# Side-chain replacements in a nanobody against methyltransferase H

The target is ribosomal RNA large subunit methyltransferase H from an Oscillospiraceae bacterium.

Target sequence: MLKINIIAIGRLSIKYLNDGVNDYIGRIKRFYNINVIELPEVRPQDDSEKSILSSLEQEGIKIRERLEKNKGVVIALAVEGNRTGTEEFAELITGYSLVSSTINFVIGSHLGLSENVKKSADYLLSLSDMTMTHQFARLMLVEQIYRAATIEKGMKYHRG

Starting nanobody, numbered sequentially like the target: QVQLVETGGGLVQAGGSLRLSCAASGNISGSIIFGWYRQAPGKQRELVAAIANRPARNYADSVQGRFTISRDNAKNAVYLQMNSLTPEDTAVYFCNARQFKRGPPKAYMDYWGQGTQVTVSS

Co-folded model of the target and the binder:
């Protein structure tokens, strides 16, 4: 059974997003061994670029520590990442299962991810050209993972 | 379009080593899984090893611990180090690139090299 880790910065503070993510996690468990790993956000001291990059690098250290404990494929979510359609995303998961039984998705805060984390990834993924909150992006990601699982199994959740 | 050219095959005695090289050219941008496959006479082509961009890789059970796949992104090259070879490793070895793309008909395209013969004598 494929293992999927979602390594995310910050917790879901918005109840309906948290409930939605948990619902999809529950559905995914029939197909994949899925885990969510929440790491603390590091708030910048101020709005300067230096302060933001320092906070991202501190978060990046913790992310890389968790990736070392969960060796496998690394797919990082980034605005500059590759756009994929639903069928393409399902094939991405299937394709990377050739090289590992573990796929790690990495989601940053609203400030994104450090360059070191993005450079360490096997794939940069962009969920949409539209701007969205990082909490909503987590919900969208788990919905797409579930949808990908149903496509692989020929289930009728995805309608084309 | 991606083109793949294998080199490094040949005749080797059992217990010996060979290193296969695969030079990739063309539109290599994006996320690509490289793989080595082999096909012995009368058998189906089988996956030997696969490698993603960093550094996730996987091996067929029959070659685990003896073969090592690696890639050099600066040279657009993929390698298969084959140690402790046995006559059962005799096959044509093919380099594969699975390039993820957007759009129909599939999320990826598979590209294949011409193959290179590996013969392991007893």
């Amino acid at each position: 059974m494929l293992k999927i880790n979602i390594i995310a910065i910050g917790r879901l503070s918005i109840k309906y997003l948290n409930d939605g993510v948990n619902d999809y996690i529950g559905r995914i468990k029939r197909f994949y061994n899925i885990n969510v790993i929440e790491l603390p956000e590091v708030r910048p001291q101020d709005d300067s670029e230096k302060s933001i990059l320092s906070s991202l690098e501190q978060e990046g250290i913790k992310i890389r520590e968790r990736l070392e404990k969960n060796k496998g494929v690394v797919i990082a979510l980034a605005v500059e990442g590759n756009r994929t359609g639903t069928e393409e995303f399902a094939e991405l998961i299937t394709g990377y299962s050739l090289v590992s039984s573990t796929i790690n998705f990495v989601i940053g805060s609203h400030l994104g991810l450090s360059e070191n984390v993005k450079k360490s990834a096997d794939y940069l993924l962009s969920l949409s050209d539209m701007t969205m909150t990082h909490q909503f992006a987590r919900l969208m990601l788990v919905e797409q993972i579930y949808r990908a699982a149903t496509i692989e199994k020929g289930m009728k959740y995805h309608r084309g | 379009q991606v083109q793949l050219v294998e080199t490094g095959g040949g005749l080797v005695q059992a217990g010996g080593s060979l290193r296969l090289s695969c030079a990739a050219s063309g539109n290599i941008s994006g996320s690509i899984i490289f793989g080595w496959y082999r096909q012995a006479p009368g058998k189906q082509r089988e996956l030997v090893a696969a490698i993603a961009n960093r550094p996730a890789r996987n091996y067929a059970d029959s070659v685990q611990g003896r073969f090592t796949i690696s890639r050099d992104n600066a040279k657009n090259a993929v390698y298969l180090q084959m140690n402790s070879l046995t006559p059962e490793d005799t096959a044509v070895y093919f380099c594969n690139a699975r390039q993820f793309k957007r759009g129909p008909p599939k999320a990826y395209m598979d590209y294949w090299g011409q193959g290179t013969q590996v013969t392991v004598s007893s």

Every structure here, and every gain, loss or lack of change in binding, is a computational estimate rather than a measurement.

## Step 1: Tyr108Thr

Say we engineer Tyr108Thr into the binder's CDR3. Gain, loss, or no real change in binding?

No real change is predicted. Tyrosine rests against the target's Glu91, and threonine keeps that contact while adding a hydrogen bond. The binder's Ala107 loses its backbone bond to the same glutamate, however, which may cancel the benefit. The starting design remains the parent sequence.

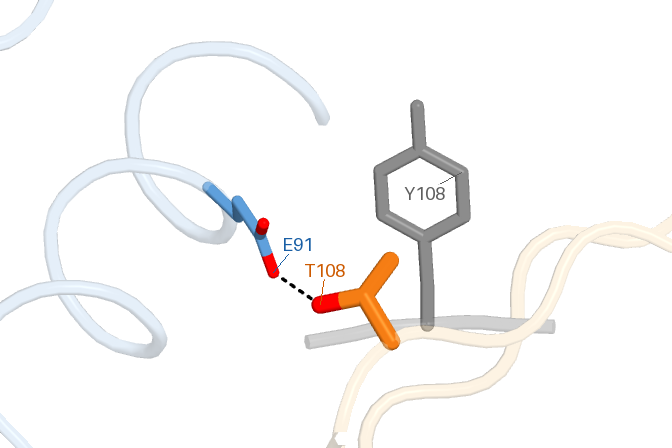
Tyr108Thr beside Glu91, with the old side chain gray, the new one orange and target residues blue. Each close-up shows one of several predicted models, with close polar atoms joined by dashes; the description keeps to bonds found in a majority of the models.

## Step 2: Ala56Val and Phe100Glu

Does the Ala56Val, Phe100Glu variant bind the target more tightly than the parent sequence?

No; predicted binding is weaker, with no reliable placement on the target. In the parent sequence, Ala56 in CDR2 touches the target's Gly72 and Val73, while Phe100 in CDR3 covers Leu92, Gly95 and Tyr96 on a target helix. A charge plausibly suits that largely nonpolar patch poorly, but the two effects cannot be separated. Neither replacement is kept.

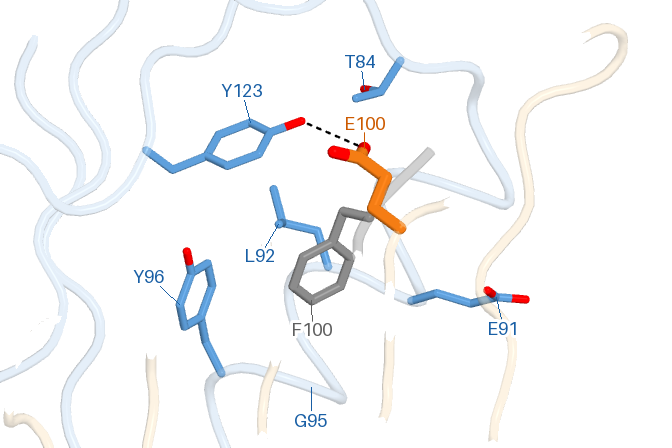
Phe100Glu among target residues including Leu92, Gly95 and Tyr96.

## Step 3: Ser31His

With Ser31His, is binding to the target tightened or loosened?

Loosened, by the look of the prediction. The small CDR1 serine lies against the target's Tyr123. A histidine ring may crowd this spot, though the variant's position is too uncertain to show it. Serine stays.

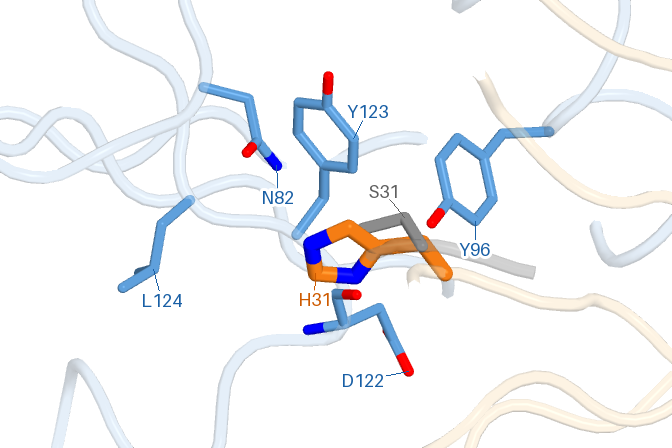
Ser31His near the target's Tyr96, Asp122 and Tyr123.

## Step 4: Asn58Met

Does Asn58Met make the binder–target association less stable?

Yes, the modelled association becomes less stable, and no dependable complex emerges. Asn58 in CDR2 hydrogen-bonds to the backbone of the target's Leu98 and touches Val99. Methionine cannot donate that bond, a likely reason for the loss. The replacement is dropped.

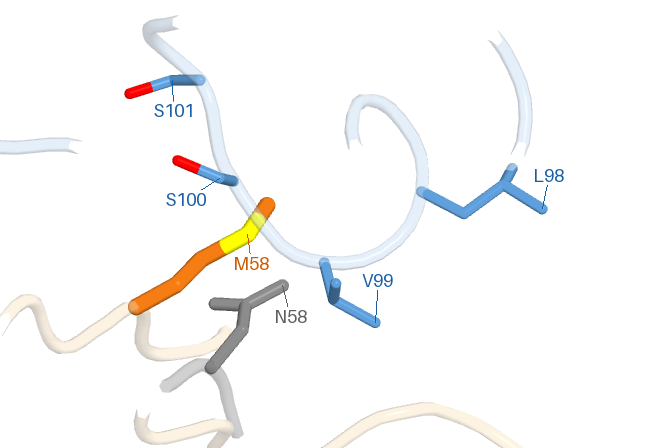
Asn58Met beside the target's Leu98 and Val99.

## Step 5: Ala56Tyr

Suppose the binder carries Ala56Tyr. Gain, loss, or no real change?

No real change is computed. Tyrosine retains alanine's contacts with the target's Gly72 and Val73, reaches Val99 and hydrogen-bonds to the Gly72 backbone. Meanwhile the binder's Arg54 loses hydrogen bonds to the target's Lys119 and Asp122, so the ring may cost as much as it adds. The parent sequence stands.

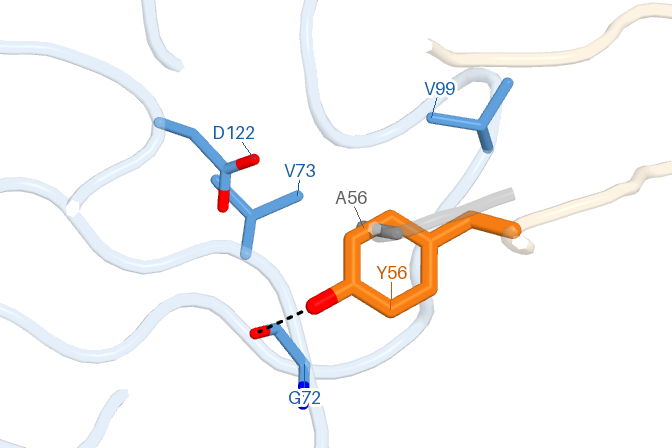
Ala56Tyr with the target's Gly72, Val73, Val99 and Asp122.

## Step 6: Ile51Val

Does the Ile51Val variant bind more tightly than the parent sequence?

No, predicted binding is essentially unchanged. Either residue at this CDR2 position only grazes the target's Val99, so trimming a methyl group probably matters little. Isoleucine is retained.

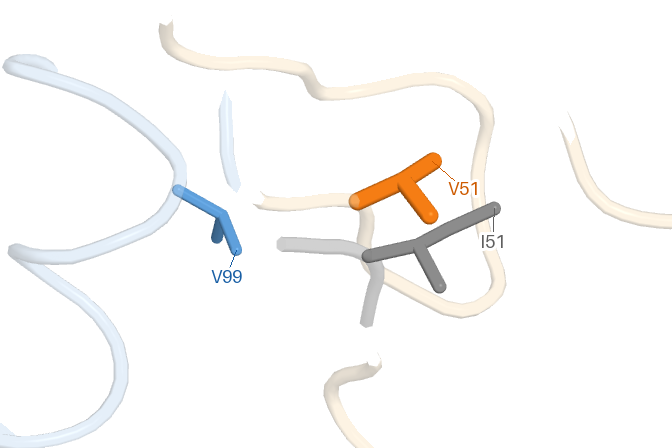
Ile51Val near the target's Val99.

## Step 7: Asn58Arg and Phe100Val

With Asn58Arg and Phe100Val together, is binding tightened or loosened?

Loosened, according to the model, which cannot place this binder with confidence. Arginine may be too long to reproduce asparagine's bond to the target's Leu98, and valine too short to span Leu92, Gly95 and Tyr96. Either could be responsible, and both are discarded.

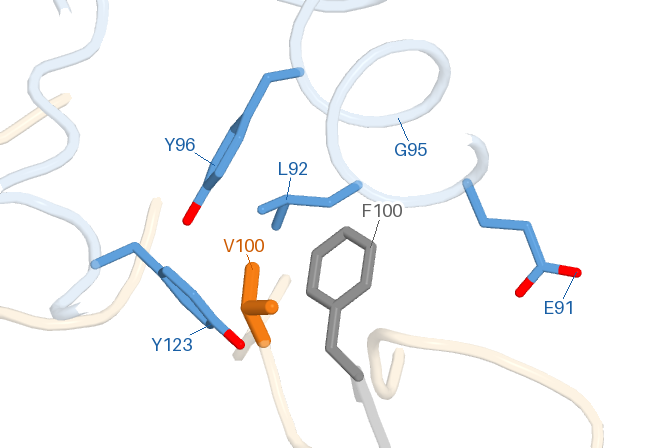
Phe100Val facing the target's Leu92, Gly95 and Tyr96.

## Step 8: Arg54Thr

Does Arg54Thr make the association less stable?

No, it is predicted to become more stable. In CDR2, arginine lies along the target's Lys119 and Ser120, bonding to the Lys119 backbone. Threonine gives this up but keeps the backbone bond to the target's Asp122, and adds packing and a further hydrogen bond there. A short hydroxyl side chain seems well matched to this acidic loop residue. The variant becomes the parent sequence.

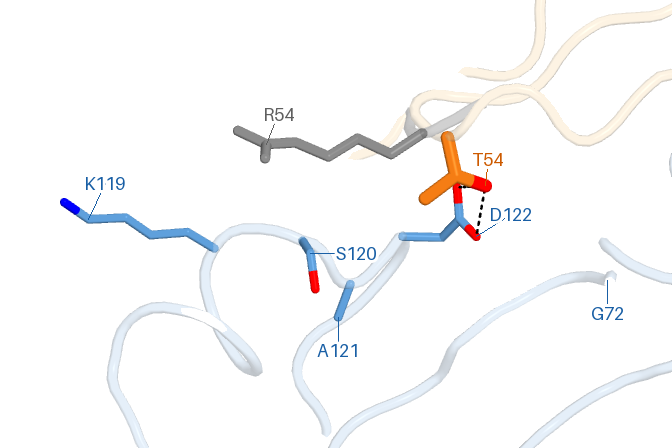
Arg54Thr beside the target's Lys119, Ser120 and Asp122.

## Step 9: Ile32Asp

Say we introduce Ile32Asp into CDR1. Gain, loss, or no real change?

No real change is expected. Isoleucine has no consistent target contact, whereas aspartate touches the target's Tyr123. The binder's Arg98 gains a salt bridge to the target's Glu91, but Ser31 and Ala107 of the binder lose hydrogen bonds, apparently an even trade. The replacement is not kept.

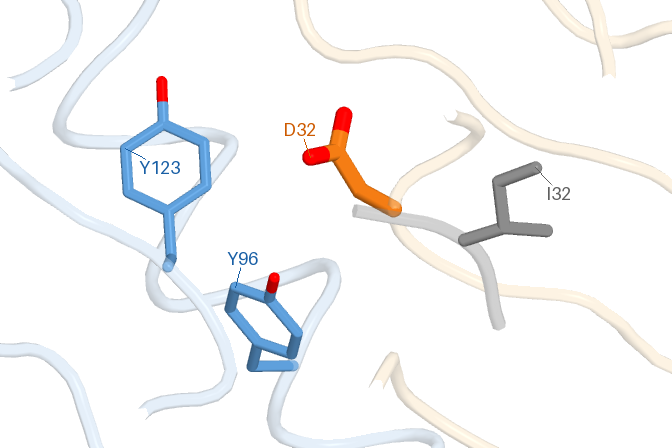
Ile32Asp near the target's Tyr96 and Tyr123.

## Step 10: Arg57Ser

Does the Arg57Ser variant hold the target more tightly than the parent sequence?

No, computed binding is about the same. Both side chains merely brush the target's Val99, suggesting that this CDR2 position needs neither length nor charge. Arginine remains.

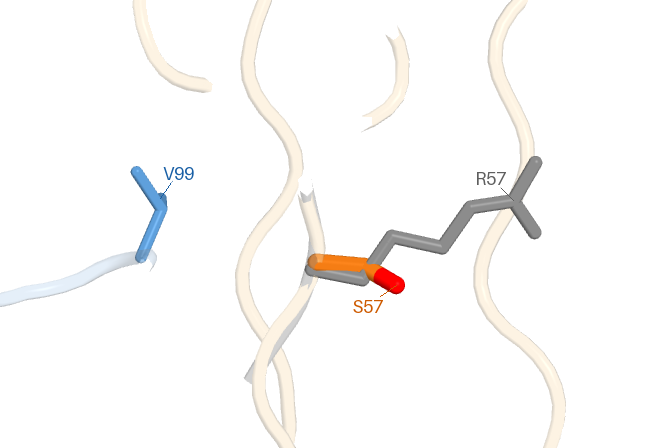
Arg57Ser near the target's Val99.

## Step 11: Ala56Ile

With Ala56Ile, is binding tightened or loosened?

Tightened, by the look of the model. In this parent sequence alanine touches only the target's Gly72; isoleucine also reaches Val73 and Val99. Hydrogen bonds shift elsewhere, with the binder's Ser31 gaining one to the target's Tyr96, and Asn53 and Thr54 losing backbone bonds to the target's Asp122. A medium-sized aliphatic group appears to fit the valines well, whereas the larger tyrosine brought no net gain on the earlier parent. Ile56 is carried forward.

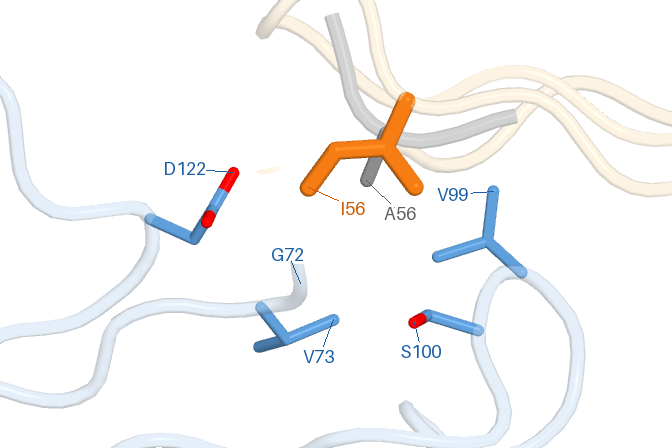
Ala56Ile among the target's Gly72, Val73 and Val99.

## Step 12: Phe100Met

Does Phe100Met make the association less stable?

Yes, predicted stability falls. Phenylalanine now contacts the target's Leu92, Gly95, Tyr96 and Tyr123, while methionine reaches only Leu92 and Tyr96. Being hydrophobic seems insufficient: a flat ring can cover the surface that glycine leaves open on a helix. The parent sequence is unchanged.

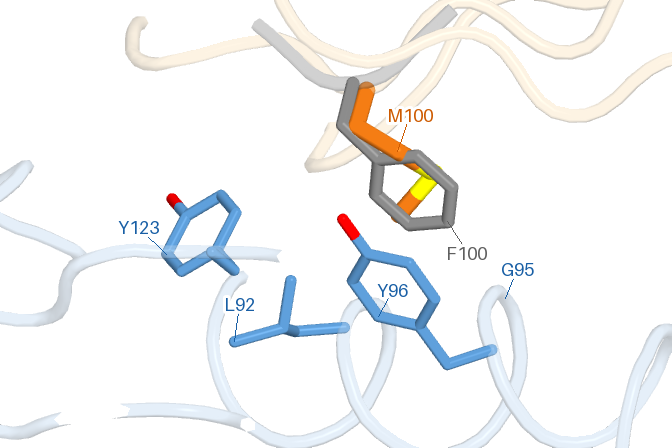
Phe100Met with the target's Leu92, Gly95, Tyr96 and Tyr123.

## Step 13: Asn58Val

Suppose we build Asn58Val into the binder. Gain, loss, or no real change?

A large predicted loss, with no trustworthy bound arrangement. Valine is close to asparagine in size but has no side-chain donor for the target's Leu98 backbone. Taken with the methionine and arginine variants, this suggests a need for a short polar group. Asparagine stays.

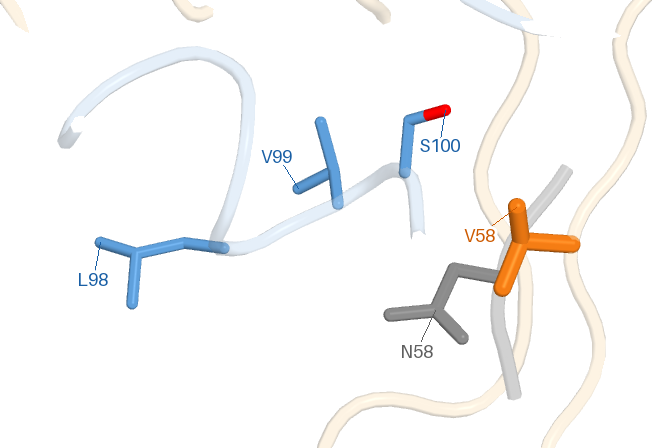
Asn58Val beside the target's Leu98, Val99 and Ser100.

## Step 14: Ile33Pro

Does the Ile33Pro variant bind more tightly than the parent sequence?

No; predicted binding is much weaker, and the binder's placement is uncertain. Ile33 in CDR1 nestles against the target's Tyr96, Leu98 and Val99. Proline has less reach and restricts the backbone, so it may spoil both packing and loop shape. It is not adopted.

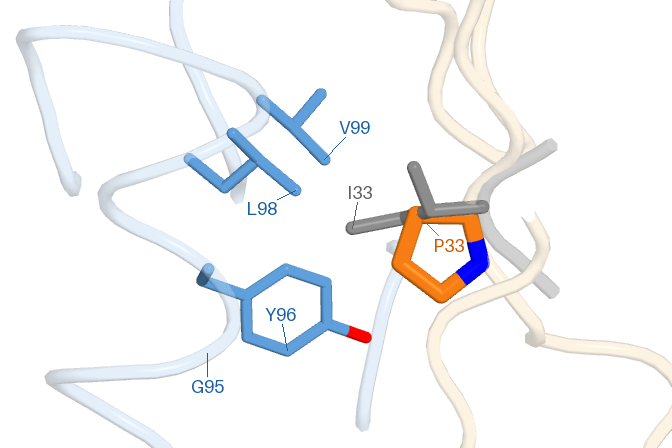
Ile33Pro facing the target's Tyr96, Leu98 and Val99.

## Step 15: Phe100Val and Ala107Arg

With Phe100Val and Ala107Arg, is binding tightened or loosened?

Greatly loosened in the prediction, which yields no convincing complex. Ala107 in CDR3 sits against the target's Glu88, Glu91 and Leu92, its backbone bonded to Glu91. Arginine complements the glutamates in charge but may not fit, while valine removes the ring at binder position 100. Their shares of the loss are unknown, and neither is kept.

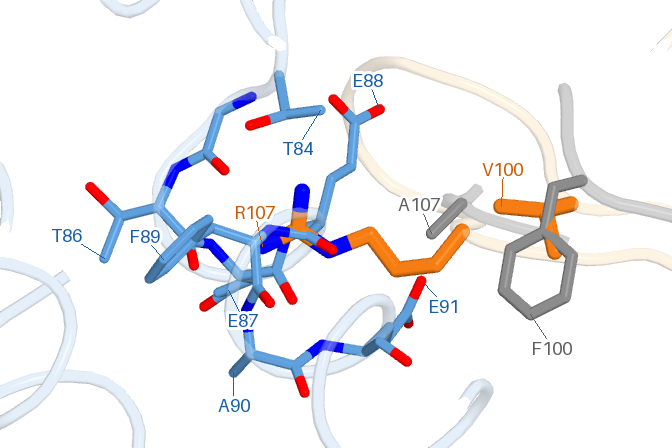
The Ala107Arg, Phe100Val variant laid onto the parent's pose, near the target's Glu88 and Glu91.

## Step 16: Phe100Trp and Arg102Thr

Do Phe100Trp and Arg102Thr make the association less stable?

No, the computed association becomes more stable. Tryptophan keeps phenylalanine's contacts, extends to the target's Glu91 and hydrogen-bonds to Tyr96. Threonine, also in CDR3, still touches the target's Asn82 but lacks arginine's hydrogen bond to it. The binder's Thr54 regains its backbone bond to the target's Asp122. The broader ring is an appealing explanation, but neither replacement is tested alone. Both enter the parent sequence.

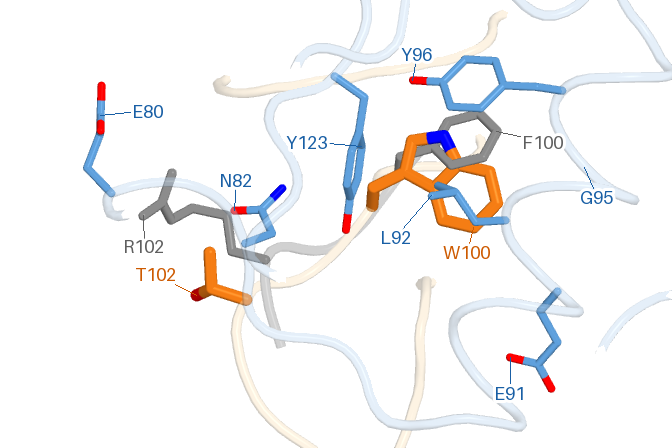
Phe100Trp and Arg102Thr with target residues including Asn82, Glu91, Tyr96 and Tyr123.

## Step 17: Pro105Met

Say we engineer Pro105Met into CDR3. Gain, loss, or no real change?

No real change is predicted. Proline and methionine both only skim the target's Glu88, so the longer side chain seems to find nothing useful to grip. Proline is retained.

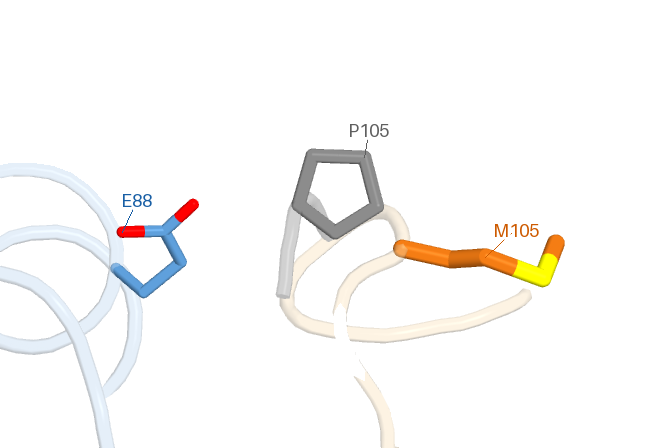
Pro105Met near the target's Glu88.

## Step 18: Lys106Pro

Does the Lys106Pro variant bind more tightly than the parent sequence?

Yes, it is predicted to bind more tightly. Lysine hardly meets the target's Glu88, and proline hardly meets Glu91, so their own contacts do not explain the gain. The binder's neighboring Pro105 now settles against Glu88, perhaps because consecutive prolines stiffen CDR3 in a suitable shape. The replacement is kept.

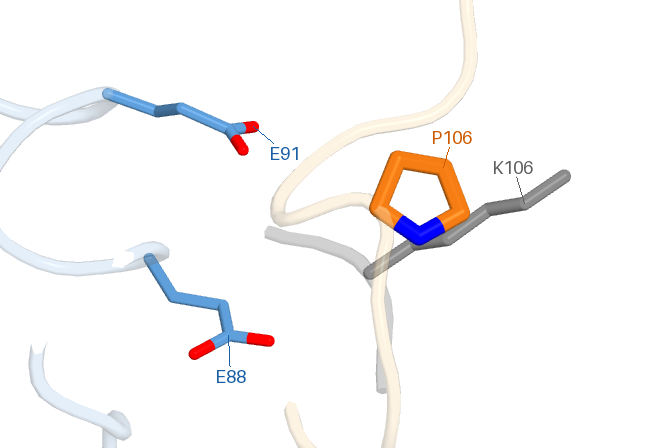
Lys106Pro near the target's Glu88 and Glu91.

## What this target wants from a binder

The best design carries Arg54Thr, Ala56Ile, Phe100Trp, Arg102Thr and Lys106Pro. Its predicted binding is far better than that of the starting nanobody, though confidence in the modelled interface is moderate.

Final sequence: QVQLVETGGGLVQAGGSLRLSCAASGNISGSIIFGWYRQAPGKQRELVAAIANTPIRNYADSVQGRFTISRDNAKNAVYLQMNSLTPEDTAVYFCNARQWKTGPPPAYMDYWGQGTQVTVSS

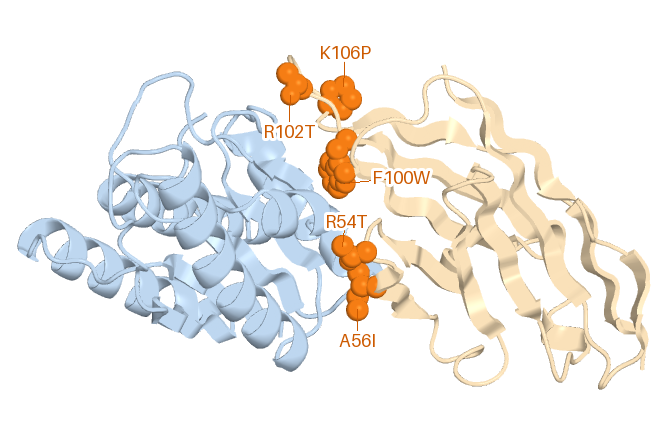
The final complex, with the target pale blue, the binder pale orange and side chains that differ from the start as orange spheres.

The predictions favor a broad aromatic side chain at binder position 100, covering the target's Leu92, Gly95, Tyr96 and Tyr123; tryptophan, paired with Thr102, fares best. They favor aliphatic packing from the binder's Ile33 against the target's Tyr96, and from Ile56 against Gly72 and Val73. Short polar residues supply hydrogen bonds: the binder's Ser31 and Thr54 to the target's Asp122, and Asn58 to the Leu98 backbone. Beside the target's Glu88 and Glu91, the preferred CDR3 has proline at 106 and retains the small Ala107.

The predictions argue against losing the ring at binder position 100, replacing Asn58 with a nonpolar residue, or putting histidine at 31 or proline at 33. Arginine at 58 or 107 is suspect, though each appears only alongside Phe100Val. The replacements tried at 32, 51, 57, 105 and 108 make little computed difference, and a new contact seems to offer little when it costs another elsewhere.